Student: How can a helical minibinder fit a site that mixes acidic side chains with aromatic rings and exposed backbone? The target is a DUF2262 domain-containing protein from Nostocales.

Target sequence: MSKKTIKNEVLGELVWDSDLDCWSSKVEITPGNIVNLSVDIEDVETSAVIERASHSFTRIQKQEVNLRRCAANQLLDLYNHTWNDGDEIDCPTFMKLIKLEEVHFNSNGSANLYYDDGDLFWGHTIILSIDCDGAFKDANIAG

Starting binder, 69 residues: RRFNAEVMAYMRVARLQIARLTPAEQAIYQQRAADLVSFFQSGEIADNDLLAEKLQELFKRIYEAKRQE

Backbone model:
């Protein structure tokens, strides 16, 4: 059976992921940086969810550097005091080492951003939480 | 049975971390992740909290595999 797709100008070509019950694509979030994208539908009408995710994605694109800075502000001390096995690093260095891998949208337009940790947290994934208005809420490590 | 939000996030983390491995290792860890889901659906893993713990154990094994490269 062929996979269903939705073409969207902002979110790209979305393909249904039956394992996680979400739509997924690959998008260029900033020049030269292609990331995975996923959108949960849950029990909400699909076109409404995709429209919200499109608006949220555009806001994230415009502020991705600021969001990466917010992550550094929250996690840098944890790195320098708990996970660091060498010299301390500064915020610009932290920001350069982490790499965005996936943007995930919940049905209400809130988002989670998944970053490769640049080995700062021993191969963990850094997850940022963004509310439905585009505001940074939290940064954590998982893995 | 339904995953809670934490487990859904951990399933995405597992996919991202497995993708960093060699294709042979990807197949191994993809199967291990699938086994955990099967155990959850069968009730062998009793709830979402235990599944999240098992996924964290899987992340440690994936990290160790990455270090061998």

Tutor: It has to compensate for the water it displaces from polar groups while matching the surface's shape. All structures and binding outcomes here are computed, not measured.

Student: The start is our working design. Its Phe59, in helix 3, rests against target Gly143. Does the Phe59 to Leu variant bind more tightly?

Tutor: No, it is predicted to bind less tightly. No reliable pose emerges, so the contacts offer no explanation.

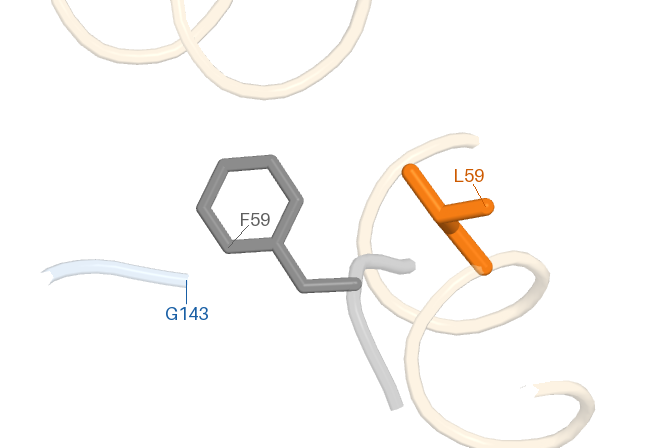
Phe59 to Leu beside target Gly143, with the old side chain gray, the new one orange and the target blue. Dashes in these pictures mark polar contacts in a single prediction; the text goes by what most predictions agree on, which may be fewer bonds.

Student: In helix 1, Val13 touches target Tyr114 and Thr125, while Arg20 forms salt bridges with target Glu101 and Asp116. How does Val13 to Phe with Arg20 to Tyr look?

Tutor: Very poor; predicted binding deteriorates sharply, and the placement is uncertain. Crowding and lost charge pairing are both plausible, but the swaps cannot be judged separately.

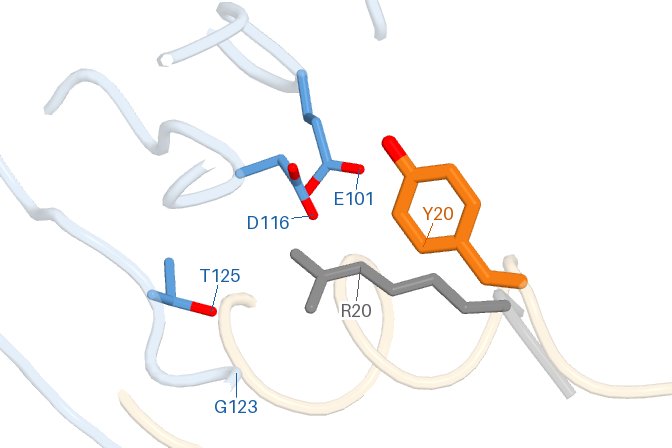
Arg20 to Tyr, laid onto the earlier design's pose, near target Glu101, Asp116, Gly123 and Thr125.

Student: Leu16, in helix 1, lies against target Glu101, Glu102 and Tyr114. Does Leu16 to Arg make the association less stable?

Tutor: Yes, far less stable in the prediction, with no dependable pose. Despite the nearby acids, this spot may need nonpolar packing against the ring and the glutamates' carbon chains.

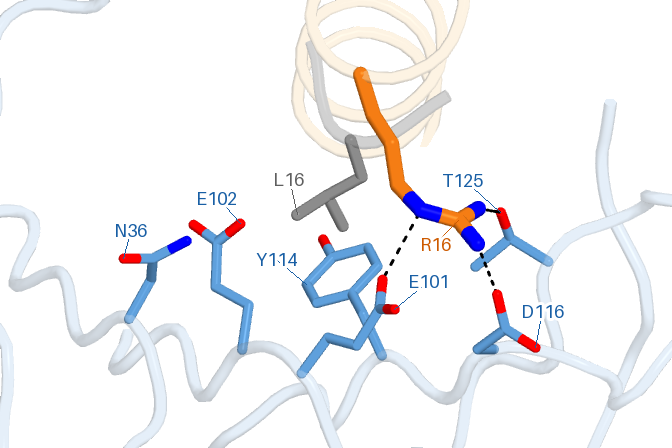
Leu16 to Arg among target Glu101, Glu102 and Tyr114.

Student: Ala9, in helix 1, only grazes target Tyr114. Does Ala9 to Gly enhance affinity?

Tutor: No, predicted affinity is comparable. Glycine also grazes the ring, and binder Leu16 loses contact with target Glu102. The methyl group seems to matter little, and the working design keeps alanine.

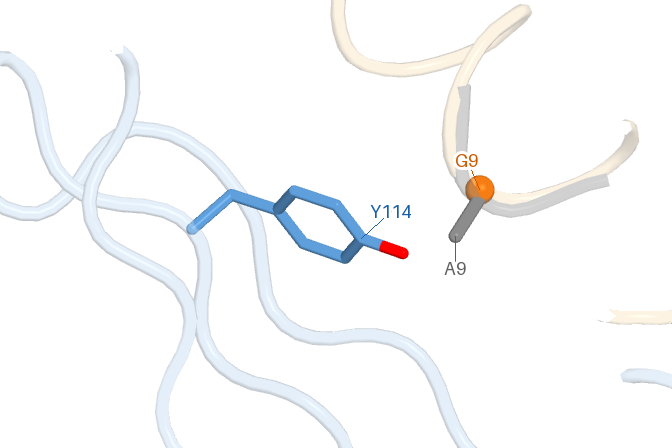
Ala9 to Gly beside target Tyr114.

Student: Arg12, in helix 1, touches target Leu20, His104 and Tyr114, hydrogen-bonds to that histidine, and pairs with target Asp40 and Glu102. Which way does Arg12 to Tyr move binding?

Tutor: Downward, as modelled. Tyrosine keeps much of the packing and hydrogen-bonds to target Ser38 and His104, but cannot form salt bridges, which probably costs it. Other contacts shift too: binder Arg15 trades target Asp19 for Glu102, and binder Met8 leaves target Leu20.

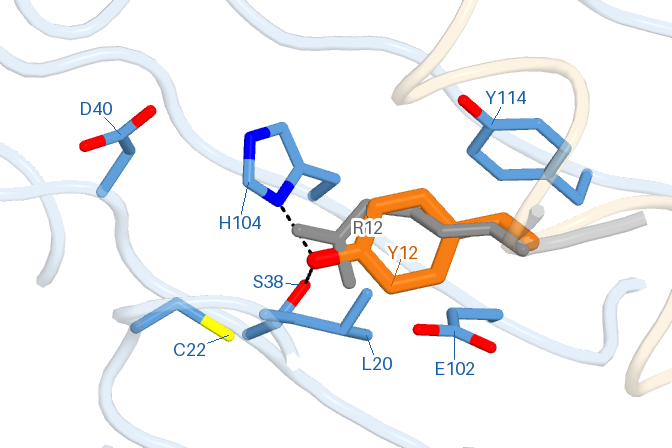
Arg12 to Tyr among target Ser38, Asp40, Glu102 and His104.

Student: Back at binder Leu16, against the target's glutamates and Tyr114, does Leu16 to Lys give tighter binding?

Tutor: No, predicted binding is much weaker, without a trustworthy pose. Lysine's flexible, charged chain may be a poor substitute for leucine's compact branch.

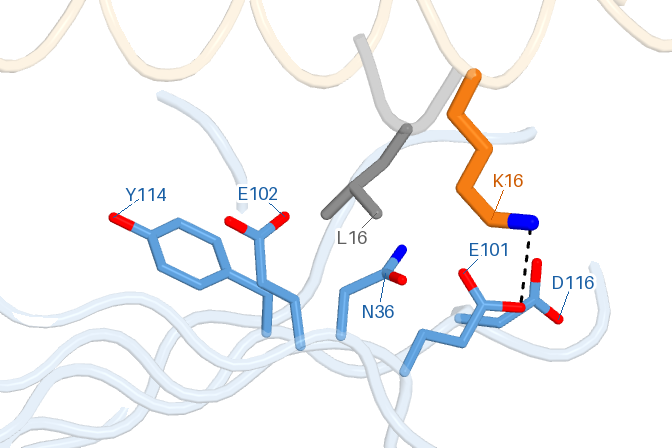
Leu16 to Lys near target Glu101, Glu102 and Tyr114.

Student: How does Arg12 to Glu look, given that the binder's arginine pairs with target Asp40 and Glu102?

Tutor: Poor; computed binding deteriorates. The geometry is unresolved, but placing an acid beside those acids probably turns attraction into repulsion.

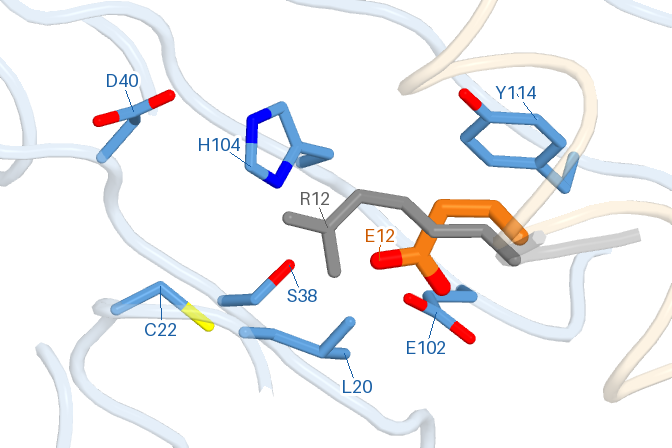
Arg12 to Glu near target Asp40, Glu102 and His104.

Student: In helix 3, Phe59 meets target Gly143, and Tyr63 meets target Trp122 and Gly123. Does Phe59 to Asp with Tyr63 to His destabilize the association?

Tutor: Yes, it is predicted to be less stable. Asp59 still touches target Gly143, while His63 keeps tyrosine's partners, adds target His124 and hydrogen-bonds to the backbone of target Trp122. These contacts do not explain the decline.

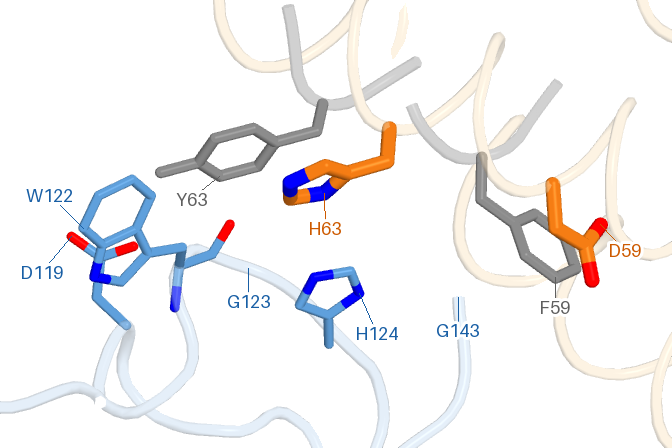
Phe59 to Asp and Tyr63 to His beside target Trp122, Gly123, His124 and Gly143.

Student: Met8, in helix 1, leans on target Leu20. Does Met8 to Val enhance affinity when combined with Phe59 to Gln, beside target Gly143?

Tutor: No, expected affinity is diminished, and the pose is unclear. Either swap could remove useful packing.

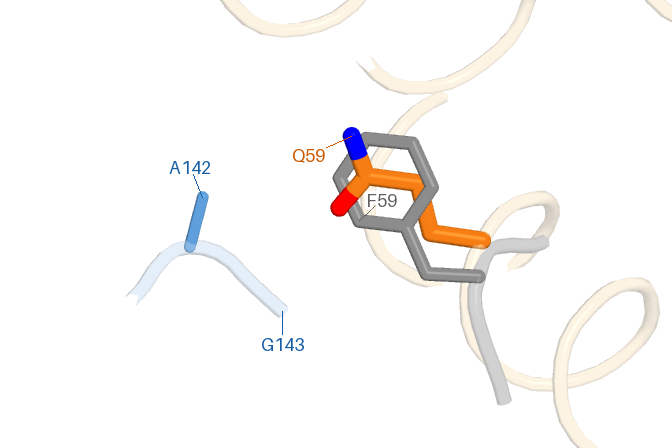
Phe59 to Gln near target Ala142 and Gly143.

Student: Leu16 to Ile keeps a nonpolar binder residue where leucine meets target Tyr114 and the glutamates. Which way does binding go?

Tutor: Steeply downward in the prediction, with no reliable placement. Isoleucine branches closer to the backbone and favors helices less, so shape appears to matter as well as greasiness.

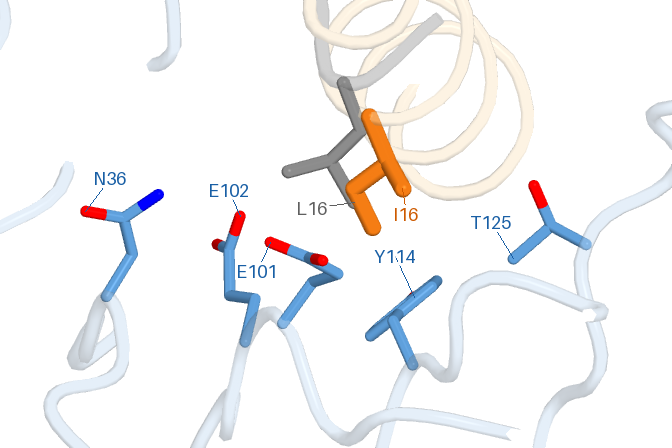
Leu16 to Ile among target Glu101, Glu102 and Tyr114.

Student: Binder Val13 touches target Tyr114 and Thr125, and binder Tyr63 touches target Trp122 and Gly123. Does Val13 to Leu with Tyr63 to Glu bind more tightly?

Tutor: No, less tightly, as computed. Without a convincing pose, crowding at position 13 and extra negative charge near an acidic target are only possibilities.

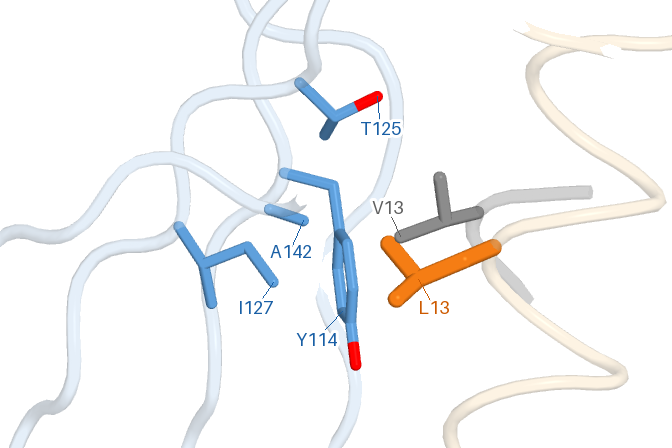
Val13 to Leu near target Tyr114, Thr125, Ile127 and Ala142.

Student: How does Tyr63 to Arg look, replacing the binder's ring against target Trp122 and Gly123?

Tutor: Very promising: predicted binding improves greatly. Arg63 lies along target Gly123 and His124 and hydrogen-bonds to the backbone of target Gly143. Binder Arg67 also gains a hydrogen bond to the backbone of target Trp122. Arginine's reach and hydrogen-bond donors probably suit these loops. This becomes the working design.

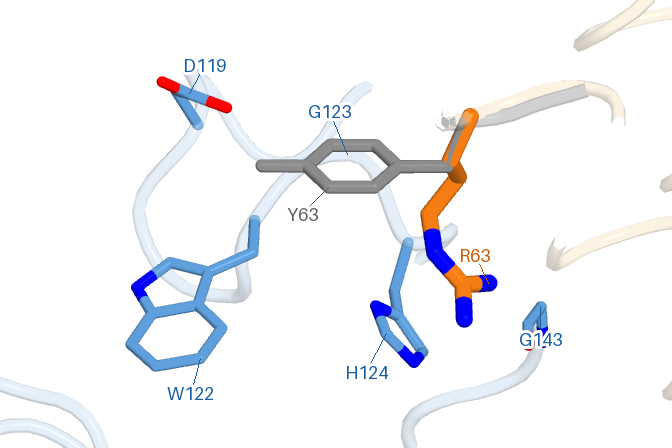
Tyr63 to Arg beside target Trp122, Gly123, His124 and Gly143.

Student: With Arg63 in place, does Leu16 to Ala, trimming the side chain against target Tyr114 and the glutamates, make the association less stable?

Tutor: Yes, modelled stability falls a long way. No pose is dependable, but alanine is probably too small to fill leucine's space.

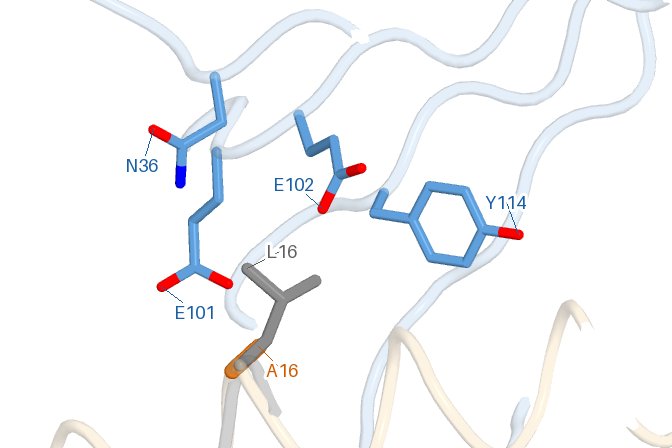
Leu16 to Ala near target Glu101, Glu102 and Tyr114.

Student: Binder Arg20 now bonds to the backbone of target Gly123, besides pairing with target Glu101 and Asp116. Does Arg20 to Gln enhance affinity alongside Leu16 to Lys, at the contact with target Tyr114?

Tutor: No, predicted affinity is greatly diminished, and the arrangement is uncertain. Lys16 alone is already very damaging in the starting design, so this says little about Gln20.

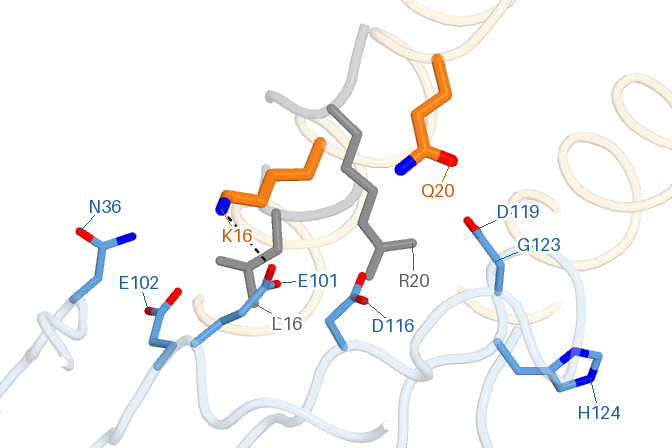
Leu16 to Lys and Arg20 to Gln near target Glu101, Glu102, Asp116 and Gly123.

Student: Met11, in helix 1, touches target Leu20. Which way does binding move with Met11 to Arg plus Arg20 to Lys, at those same salt bridges?

Tutor: Upward: predicted binding improves. Arg11 still touches target Leu20 and adds a salt bridge and a backbone hydrogen bond with target Asp19. Lys20 keeps the bridges to target Glu101 and Asp116 but drops the bond to target Gly123, and binder Arg12 and Leu16 lose some packing. The added charge pair may explain the gain, though neither swap appears alone. Both enter the working design.

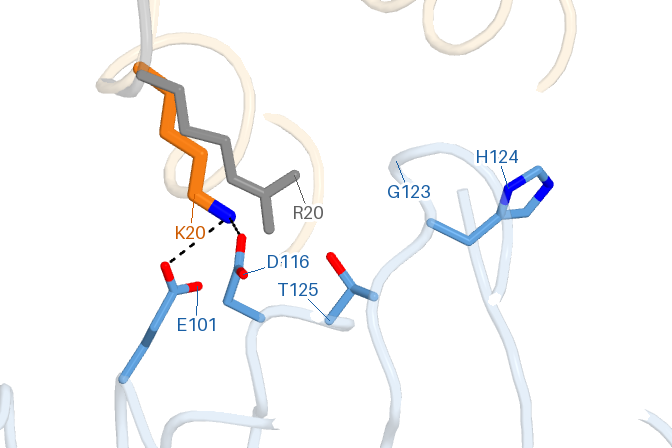
Arg20 to Lys near target Glu101, Asp116 and Gly123.

Student: Phe39, in helix 2, has no lasting target contact, while binder Phe59 rests on target Gly143. Does Phe39 to Gln with Phe59 to Gly bind more tightly?

Tutor: Yes, it is predicted to, and both swaps are kept. Gln39 likewise has no steady partner on the target, Gly59 only brushes target Gly143, and binder Arg63 gains a hydrogen bond to target His124. Removing bulk might let helix 3 settle differently, but the contacts establish neither the cause nor which swap matters.

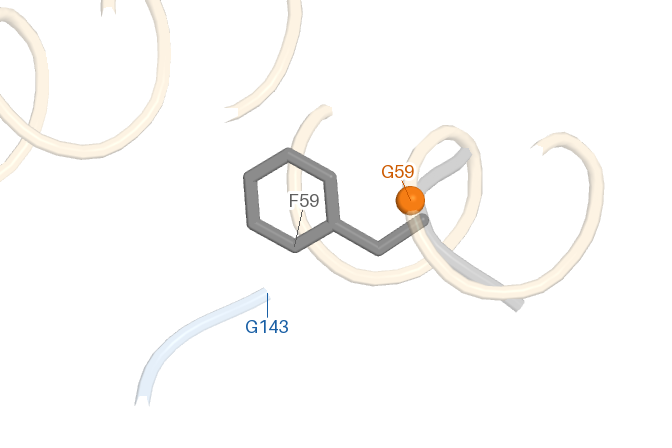
Phe59 to Gly beside target Gly143.

Student: Which design ranks best overall?

Tutor: That one, carrying Met11 to Arg, Arg20 to Lys, Phe39 to Gln, Phe59 to Gly and Tyr63 to Arg. Its predicted binding is far better than the start's, and its interface is modelled with confidence.

Final sequence: RRFNAEVMAYRRVARLQIAKLTPAEQAIYQQRAADLVSQFQSGEIADNDLLAEKLQELGKRIREAKRQE

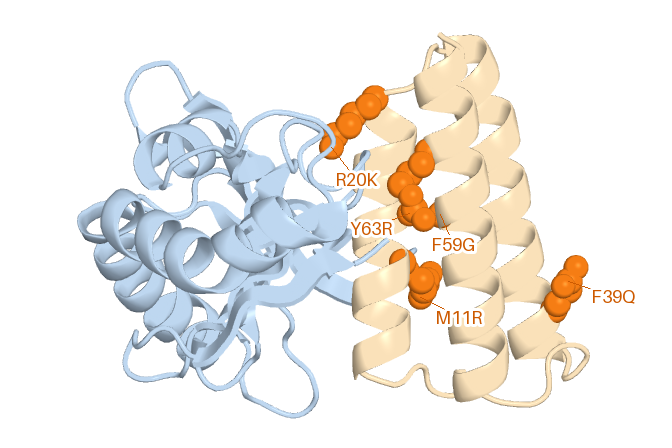
The final complex, with the target pale blue, the binder pale orange and side chains that differ from the start as orange spheres.

Student: So what does this target want from a binder?

Tutor: The predictions favor a helix with positive charges around a closely fitted nonpolar center. Binder Arg11 and Arg15 meet the target loop around Asp19, binder Arg12 pairs with target Asp40 and Glu102, and binder Lys20 with target Glu101 and Asp116. Binder Val13 and Leu16 cover target Tyr114, binder Met8 touches target Leu20, and binder Gln17 hydrogen-bonds to target Gly123 and Thr125. On helix 3, they favor arginine at position 63 to reach exposed backbone, while glycine at 59 has support only alongside Gln39 and Arg63.

They disfavor giving up the positive charge at binder position 12 and, more tentatively, enlarging Val13. Above all, they favor keeping Leu16: positively charged, smaller and differently branched replacements all sharply weaken predicted binding.